One target lysine, in a loop just ahead of a helix, touches both chains of the starting antibody. It belongs to UPF0215 protein NEQ431 from Nanoarchaeum equitans, and the binder is an Fv. Every structure and outcome here is a computed prediction, untested by experiment.

Target sequence: MKKFARFIGIDDGYFVRNVHKKTKLIGAITKHTILDGVLSREITIDGDDVSEKIIDMIKNSNHYYQIRGIILYGITFAGFNIADVELIYKNLGLPIIIVMERPPKDIFYKAIEKYKPNGIELIKKAGPIYKTKTPFGYTYYQVYGIDKDTASNIINNLAIVSKIPEPARVAHMIARGVTKGDSSKPRAGGDSNPGPAG

Starting design: VH: QVQLQESGPGLVKPSETLSLTCTVSGGSISDYYVHWVRQAPGKGLEWLGVIYYEGSTDYNTPFTSRLTISVDTSKNQFSLKLSSVTAADTAVYYCARDETVKEYGSGYIWEGYFDYWGQGTLVTVSS VL: EIVLTQSPDFQSVTPKEKVTITCRASQSIGSYIHWYQQKPDQSPKLLIKYASESFSGIPSRFSGSGSGTDFTLTINSLEAEDAATYYCQQSNSWPYTFGQGTKLEIK

In silico complex, binder last:
């Protein structure tokens, strides 16, 4: 991918289920690894609106025609609000890369089956999980509208301080910062593995 | 810092209900899940169950009919009740903290390790 | 239910020696294994998370490795204070399960 290509990283903010009804959805637009813009919307906790909010946020931005790809920090947002990568791709014409630190546990799939069973189809649309080695460890990812080797190169070009690419890492930091007041994860009594933001 | 402390009676008669409380201080309970783990004298660790901050639970299969875990968010307290106890339920009971982590998206995925443990409380089931 | 089998059950070791403890899962659990140390009359203490990630404040002589079904905890230069029982624990599936434990004694 070109050195000057713009990407948008997308993540949601902090929330407490049964207390909050909505949380923030943040889009961090980078030119390569340099932050170039920030977009925001609200999404419904455990709702069905994240795909429409991603589409609206990007399509109505001043950056739409400059963005070359979407980097989602996971496929779930605000609990069980699950991105429909097919719908997003059809409406925006932009390749999608879903990044994660680790492959999902069996517990995750059991929770979807129990609490959001119609989300299983949306997860299947995202296809198989690949991994790529970065200087910071293995990054796990899925692709839609782009081949896995091109996506691997994008991840490695944009992963400069952690195995999570900068657009998604910065979106996470902003989302947590504006919703919880601090982008840092609380200390776990000597945790040597920093959270996604660090 | 987060601290957990178990409390409750150390002696329970057979067929009665074992009742324990875990008090959590130093953090928001919405960022953590509390698990209960026990250890019979001279034996290994046995996971009993977990409670989520919204009050739902997952229990280890042998305990589903006898175990109740609950939360009182106004007191930052978690409770364990185990009914119809026998001598086999004699153990040290721990509460332990499990953090939320962003693994495949937002918020409801666990780290899966216990970074803080209570000191444990011995419960003896005896006539 | 995922069964974790540790080896050995017991080992008497000399200070400064390298100690290896293994944990085998009955099915693949990726890297969702964690290691604890428990000294007599104390609560378990987290050493290693996610197979190989050292928890903060843990001496560098403790390390972990493995993925899938076979996992190892290594103590590279045993100290007297390391006399304890060691447990592996998986978090891939409910119920969470522990290995049966490995007791290390000095000498």
């Amino acid at each position: 991918m070109k050195k000057f290509a713009r990407f948008i990283g997308i993540d949601d903010g902090y929330f407490v289920r049964n207390v909050h009804k909505k949380t923030k959805l943040i889009g961090a637009i980078t030119k390569h690894t340099i932050l170039d813009g920030v977009l925001s919307r609200e999404i419904t906790i455990d709702g069905d609106d994240v795909s429409e909010k991603i589409i609206d946020m990007i399509k109505n931005s001043n950056h739409y025609y400059q963005i070359r790809g979407i980097i989602l920090y996971g496929i779930t947002f605000a609990g069980f609000n699950i991105a429909d990568v097919e719908l997003i791709y059809k409406n925006l014409g932009l390749p999608i890369i879903i990044v994660m630190e680790r492959p999902p546990k069996d517990i995750f799939y059991k929770a979807i089956e129990k609490y959001k069973p119609n989300g299983i189809e949306l997860i299947k649309k995202a296809g198989p999980i690949y991994k790529t080695k970065t200087p910071f460890g293995y990054t796990y990812y899925q692709v839609y509208g782009i081949d896995k080797d091109t996506a691997s190169n994008i991840i490695n070009n944009l992963a400069i301080v952690s195995k999570i690419p900068e657009p998604a890492r910065v979106a996470h930091m902003i989302a947590r910062g504006v919703t919880k007041g601090d982008s840092s994860k609380p200390r776990a009594g000597g945790d040597s593995n920093p959270g996604p933001a660090g | 810092q987060v601290q957990l402390q178990e409390s409750g009676p150390g002696l329970v008669k057979p067929s009665e209900t074992l009742s324990l409380t875990c008090t959590v201080s130093g953090g928001s309970i919405s960022d953590y899940y509390v698990h209960w783990v026990r250890q019979a004298p001279g034996k290994g660790l046995e996971w009993l169950g977990v409670i989520y901050y919204e009050g739902s639970t997952d229990y280890n299969t042998p305990f589903t009919s006898r175990l109740t875990i609950s939360v009182d968010t106004s007191k930052n307290q978690f409770s364990l009740k185990l009914s119809s106890v026998t001598a086999a339920d004699t153990a040290v009971y721990y509460c332990a903290r499990d953090e939320t982590v962003k693994e495949y998206g937002s918020g409801y995925i666990w780290e899966g390790y216990f970074d803080y443990w209570g000191q444990g409380t011995l419960v003896t089931v005896s006539s | 239910e995922i069964v974790l089998t540790q080896s050995p059950d017991f080992q008497s070791v000399t200070p400064k020696e390298k100690v290896t403890i293994t944990c085998r899962a009955s099915q693949s659990i990726g890297s969702y294994i964690h290691w604890y140390q428990q000294k007599p009359d104390q609560s378990p203490k987290l050493l290693i998370k996610y197979a190989s990630e050292s928890f903060s404040g843990i001496p560098s002589r403790f390390s972990g490795s493995g993925s899938g079904t076979d996992f190892t905890l290594t103590i590279n230069s045993l100290e007297a204070e390391d006399a304890a029982t060691y447990y592996c624990q998986q978090s891939n599936s409910w119920p969470y399960t522990f290995g049966q434990g490995t007791k290390l004694e000095i000498k």

Binder residues are marked HC (heavy chain) or LC (light chain), and unmarked residues are the target's. Numbering is sequential along each chain. Each round modifies the best design so far, called the reference.

## Round 1: HC 54 and 102

HC Glu54Ser changes a residue resting on Asn18, and HC Lys102Arg changes one that lies against Tyr73 and pairs with Asp11 and Asp12. With these substitutions, the binder is predicted to bind far less avidly.

The serine only grazes Asn18. The arginine keeps Asp11 but leaves Asp12 and Tyr73 for His172, and the binder shifts. Its broad guanidinium may fit this acidic site poorly, though neither substitution is tested alone.

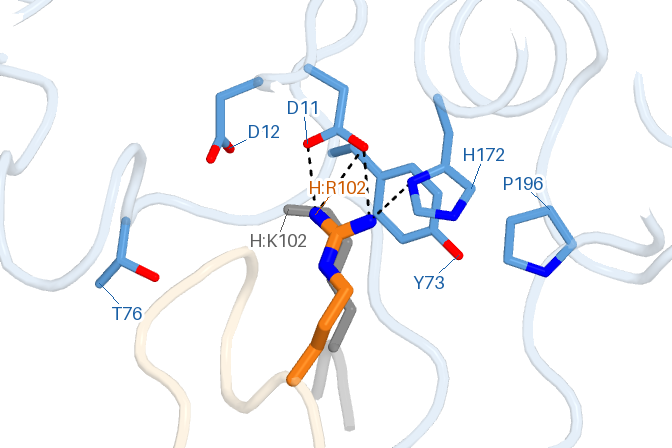
HC Lys102Arg near Asp11, Asp12 and His172, with the old side chain gray, the new orange and target residues blue. Here and below, any dashes link polar atoms that lie close in one sampled model; only those that persist from model to model count as bonds in the text.

## Round 2: HC 54, 108 and 110

HC Glu54Ser, beside Asn18, returns with HC Tyr108Trp and HC Trp110Phe. The original tyrosine touches Phe15, Arg17 and Gly79, and the original tryptophan touches Ile107 and Lys105. This variant's predicted affinity comes out slightly ahead, making it the reference.

HC Trp108 lies against Arg17 and Phe80, where a larger ring plausibly helps. HC Phe110 loses Ile107, but its backbone still hydrogen-bonds to Lys105. The serine's apparent harmlessness implicates the arginine in round 1.

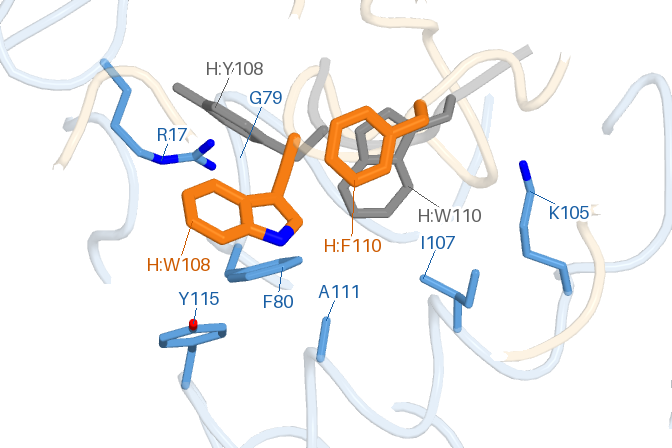
HC Tyr108Trp and HC Trp110Phe with Arg17, Phe80, Lys105 and Ile107.

## Round 3: HC 109, LC 94 and 96

HC Ile109Tyr alters a contact with Lys105 and Phe108, while LC Trp94Val and LC Tyr96Val remove rings touching Ile107. Computed for this trio: weaker binding, so the reference stays.

HC Tyr109 moves to Ile107 and Ala111. LC Val94 still reaches Ile107, but LC Val96 does not. Poorer coverage of this hydrophobic helix is a likely cause.

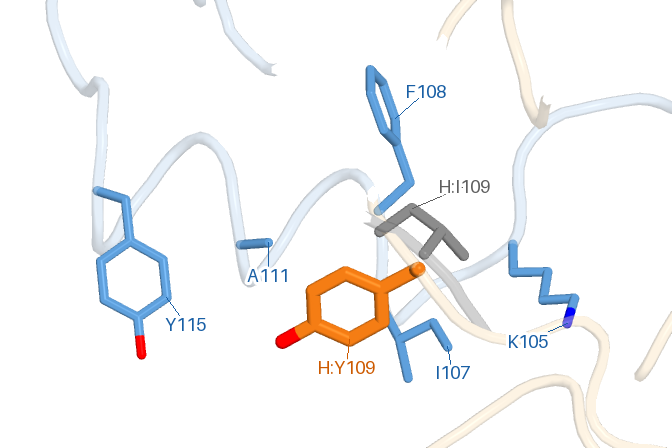
HC Ile109Tyr with Ile107, Phe108 and Ala111.

## Round 4: HC 99 and 101

HC Glu99Ser and HC Val101Thr replace residues that merely brush Lys185. Where they are made, predicted affinity is roughly preserved, and neither is kept.

The serine grazes Ser192 and the threonine Arg102. Such glancing contacts probably contribute little.

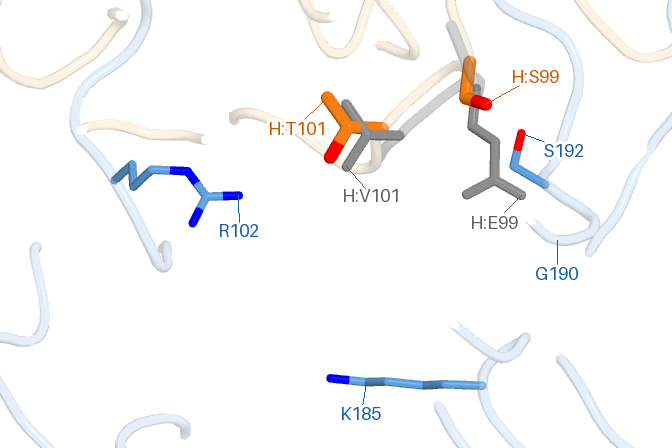
HC Glu99Ser and HC Val101Thr with Arg102, Lys185 and Ser192.

## Round 5: HC 100 and 101

HC Thr100Glu and HC Val101Tyr also replace residues at the fringe of Lys185. Our calculations indicate that they are about neutral toward complex formation, and the reference stands.

The new side chains only skim Ala188 and Arg187, respectively. The binder shifts and HC Glu111 loses its salt bridge to Lys185, suggesting that this pairing is dispensable.

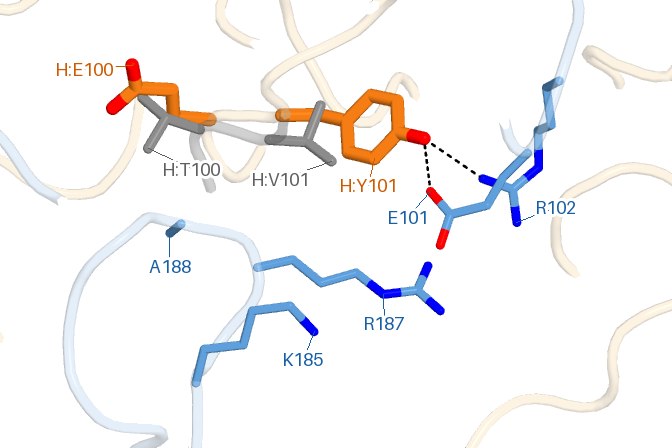
HC Thr100Glu and HC Val101Tyr with Lys185, Arg187 and Ala188.

## Round 6: HC 31, 105 and 116

HC Asp31Ile removes a partner of Tyr14 and Lys180. HC Gly105Asn adds a side chain near Tyr73, Gly74 and Thr76, and HC Tyr116Trp enlarges a ring grazing Ala188. When these are modelled, the complex is destabilized, and all are dropped.

HC Ile31 meets Pro194 and Gly195, HC Asn105 hydrogen-bonds to Arg102, and HC Trp116 has no lasting partner. HC Tyr104 also loses Gly74 and Met100. The missing salt bridge to Lys180 or crowding in CDR-H3 could be responsible.

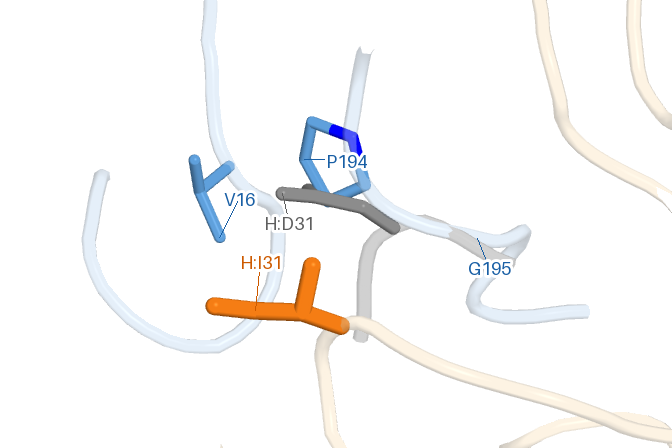
HC Asp31Ile with Val16, Pro194 and Gly195, the old binder overlaid on the new pose.

## Round 7: HC 100 and 101, LC 30

HC Thr100Glu and HC Val101Thr, both beside Lys185, join LC Gly30Asp, whose glycine makes no steady contact. With these, the modelled binder may well bind slightly more avidly, and it becomes the reference.

HC Glu100 forms a salt bridge with Arg187, HC Thr101 sits free, and LC Asp30 touches Pro103. The new contacts may help, but both HC substitutions appeared in neutral variants, so credit is uncertain.

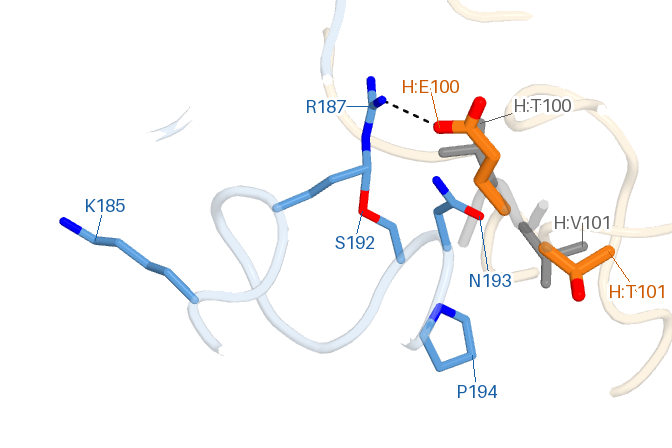
HC Thr100Glu and HC Val101Thr with Lys185 and Arg187.

## Round 8: HC 116 and LC 30

HC Tyr116Ser trims a ring now clear of the target, and LC Asp30Gly removes the side chain on Pro103. Set against the reference, predicted affinity comes out about even, and neither is adopted.

Neither new residue holds a contact, so touching Pro103 here seems to matter little.

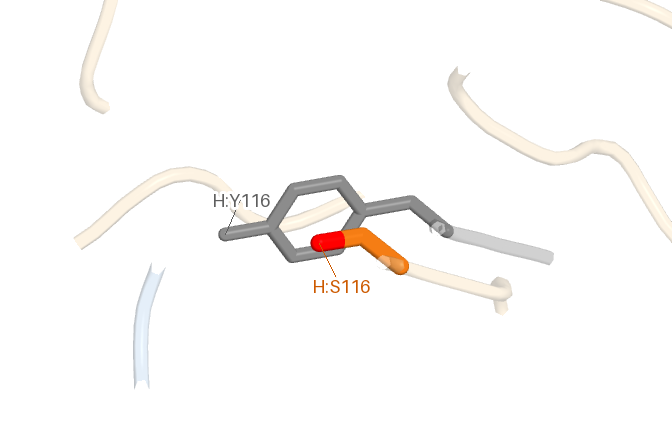
HC Tyr116Ser, with no target residue close enough to draw.

## Round 9: HC 101, 102 and 110

HC Thr101Tyr changes a free residue, HC Lys102Tyr the partner of Asp11 and Asp12, and HC Phe110Asp a residue whose backbone bonds to Lys105. Computed for these: slightly weaker binding, leaving the reference in place.

HC Tyr101 brushes Arg102, while HC Tyr102 abandons the aspartates for His172, Lys185 and Pro196. HC Asp110 adds a salt bridge to Lys105, which may partly offset that loss.

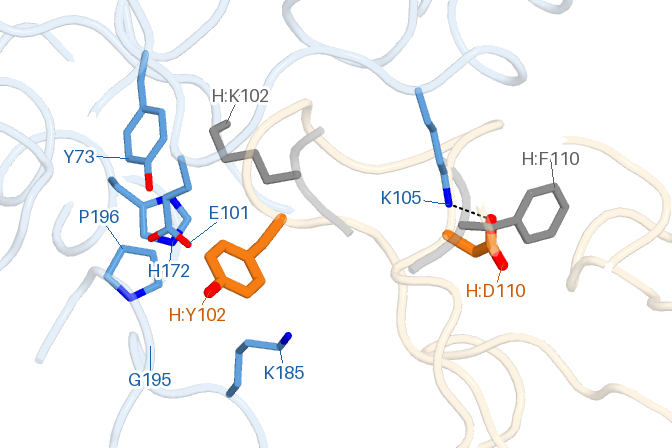
HC Lys102Tyr and HC Phe110Asp with Lys105, His172, Lys185 and Pro196.

## Round 10: HC 50 and 103, LC 30

HC Glu103Gln neutralizes the salt-bridge partner of Lys105. It comes with HC Val50Tyr, at a position without steady contact, and LC Asp30Gly, beside Pro103. Where these are made, predicted affinity slips, and none is kept.

HC Gln103 touches Pro104 and Phe108 and hydrogen-bonds to the Lys105 backbone, while the other new residues stay unengaged. The lost charge pairing is the likeliest cost.

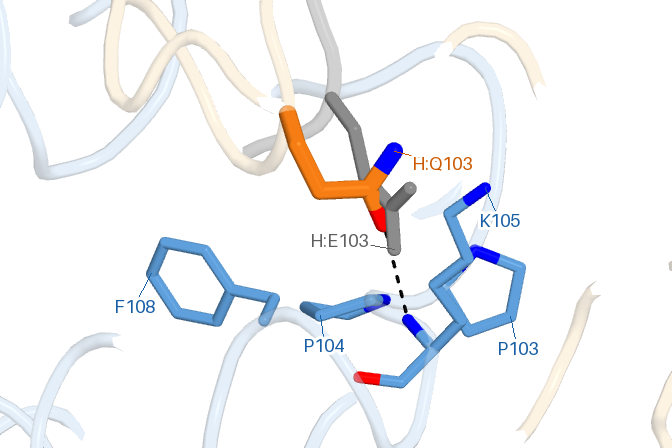
HC Glu103Gln with Pro104, Lys105 and Phe108.

## Round 11: HC 30, 54 and 56

HC Ser30Thr, HC Ser54Thr and HC Ser56Asp replace serines that scarcely reach Val16, Asn18 and Tyr115, respectively. Our calculations indicate that together they favor complex formation, giving a new reference.

HC Thr30 hydrogen-bonds to Tyr14 and presses on Val16, HC Thr54 meets Arg17, and HC Asp56 rests on Tyr115. Threonine adds a methyl while keeping a hydroxyl, and slightly larger side chains probably close gaps here, although their separate effects are unknown.

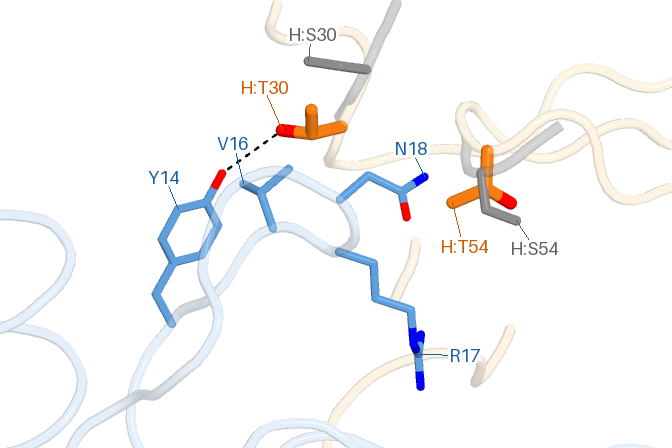
HC Ser30Thr and HC Ser54Thr with Tyr14, Val16, Arg17 and Asn18.

## Round 12: LC 92

LC Asn92Tyr changes a residue bonded backbone to backbone with Asp106 and Ile107, its side chain also bonding to Asp106. When it is modelled, the complex's stability is essentially unaffected, and the asparagine stays.

The tyrosine lies against Lys105 and Asp106 and keeps the main-chain bonds, which probably matter more than the side chain.

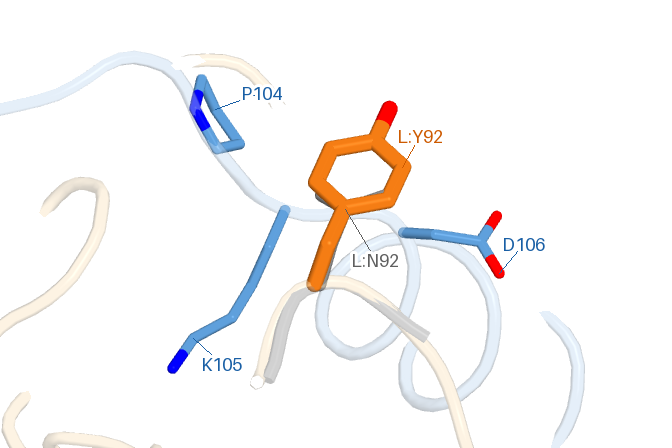
LC Asn92Tyr with Pro104, Lys105 and Asp106.

## Round 13: LC 93

LC Ser93Ile removes a hydroxyl that hydrogen-bonds to Asp106. With it, the binder is expected to bind less avidly, so the serine remains.

Isoleucine touches Asp106 without bonding, and the binder shifts, loosening HC contacts with Val16. A bulky nonpolar group probably suits this carboxylate poorly.

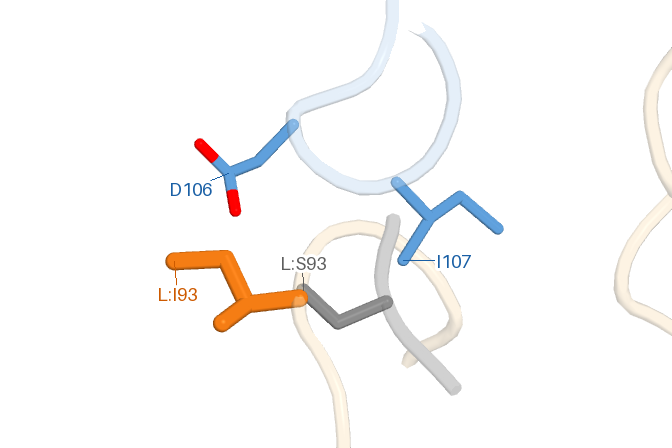
LC Ser93Ile with Asp106 and Ile107.

## Round 14: HC 50 and 58, LC 30

HC Asp58Glu lengthens a residue grazing Lys114, alongside HC Val50Tyr, clear of the target, and LC Asp30Gly, beside Pro103. Predicted affinity comes out about even, and the reference holds.

None of the new residues makes steady contact. The two substitutions shared with round 10 look harmless, pointing to HC Glu103Gln as the cause there. LC Ser93 also loses its bond to Asp106, so round 13 may reflect bulk more than a missing bond.

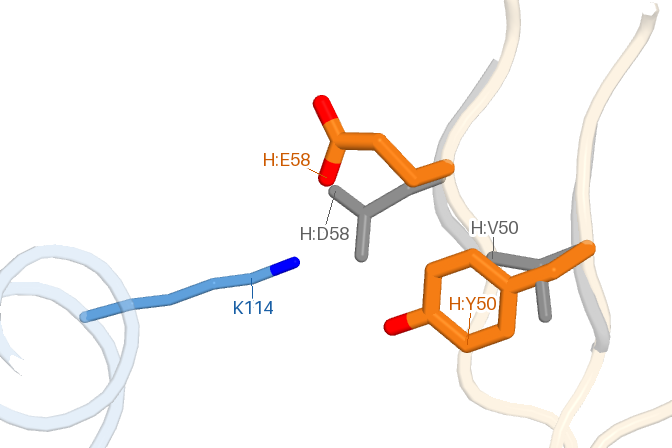
HC Asp58Glu and HC Val50Tyr with Lys114.

## The resulting design

The round 11 design is the overall best, predicted to be far better than the start. It carries HC Ser30Thr, HC Glu54Thr, HC Ser56Asp, HC Thr100Glu, HC Val101Thr, HC Tyr108Trp, HC Trp110Phe and LC Gly30Asp.

Final design: VH: QVQLQESGPGLVKPSETLSLTCTVSGGSITDYYVHWVRQAPGKGLEWLGVIYYTGDTDYNTPFTSRLTISVDTSKNQFSLKLSSVTAADTAVYYCARDEETKEYGSGWIFEGYFDYWGQGTLVTVSS VL: EIVLTQSPDFQSVTPKEKVTITCRASQSIDSYIHWYQQKPDQSPKLLIKYASESFSGIPSRFSGSGSGTDFTLTINSLEAEDAATYYCQQSNSWPYTFGQGTKLEIK

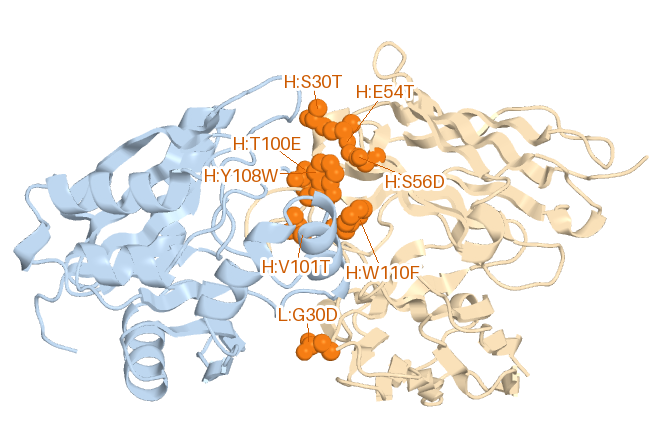
The whole final complex, with the target pale blue, the binder pale orange and changed side chains as orange spheres.

The predictions favor a binder anchored by CDR-H3: lysine at HC 102 for Asp11 and Asp12, glutamate at HC 103 for Lys105, and a large aromatic at HC 108 for Arg17 and Phe80. HC Tyr104, nestled among Ile75, Met100 and Phe108, and HC Ser106, bonded to Asp12 and the loop around Ala78, look central but are never varied.

They also favor hydrophobic cover of Ile107 and Phe108 by LC Trp94, LC Tyr96 and HC Ile109, compact polar residues at HC 30, 54 and 56, and serine at LC 93. HC 99 to 101 and LC 92 appear tolerant. Although most substitutions come in groups, the predictions argue against replacing HC Lys102, even with arginine, neutralizing HC Glu103, changing HC Asp31 and HC Gly105 together, shrinking the LC rings on Ile107, or placing nonpolar bulk at LC 93.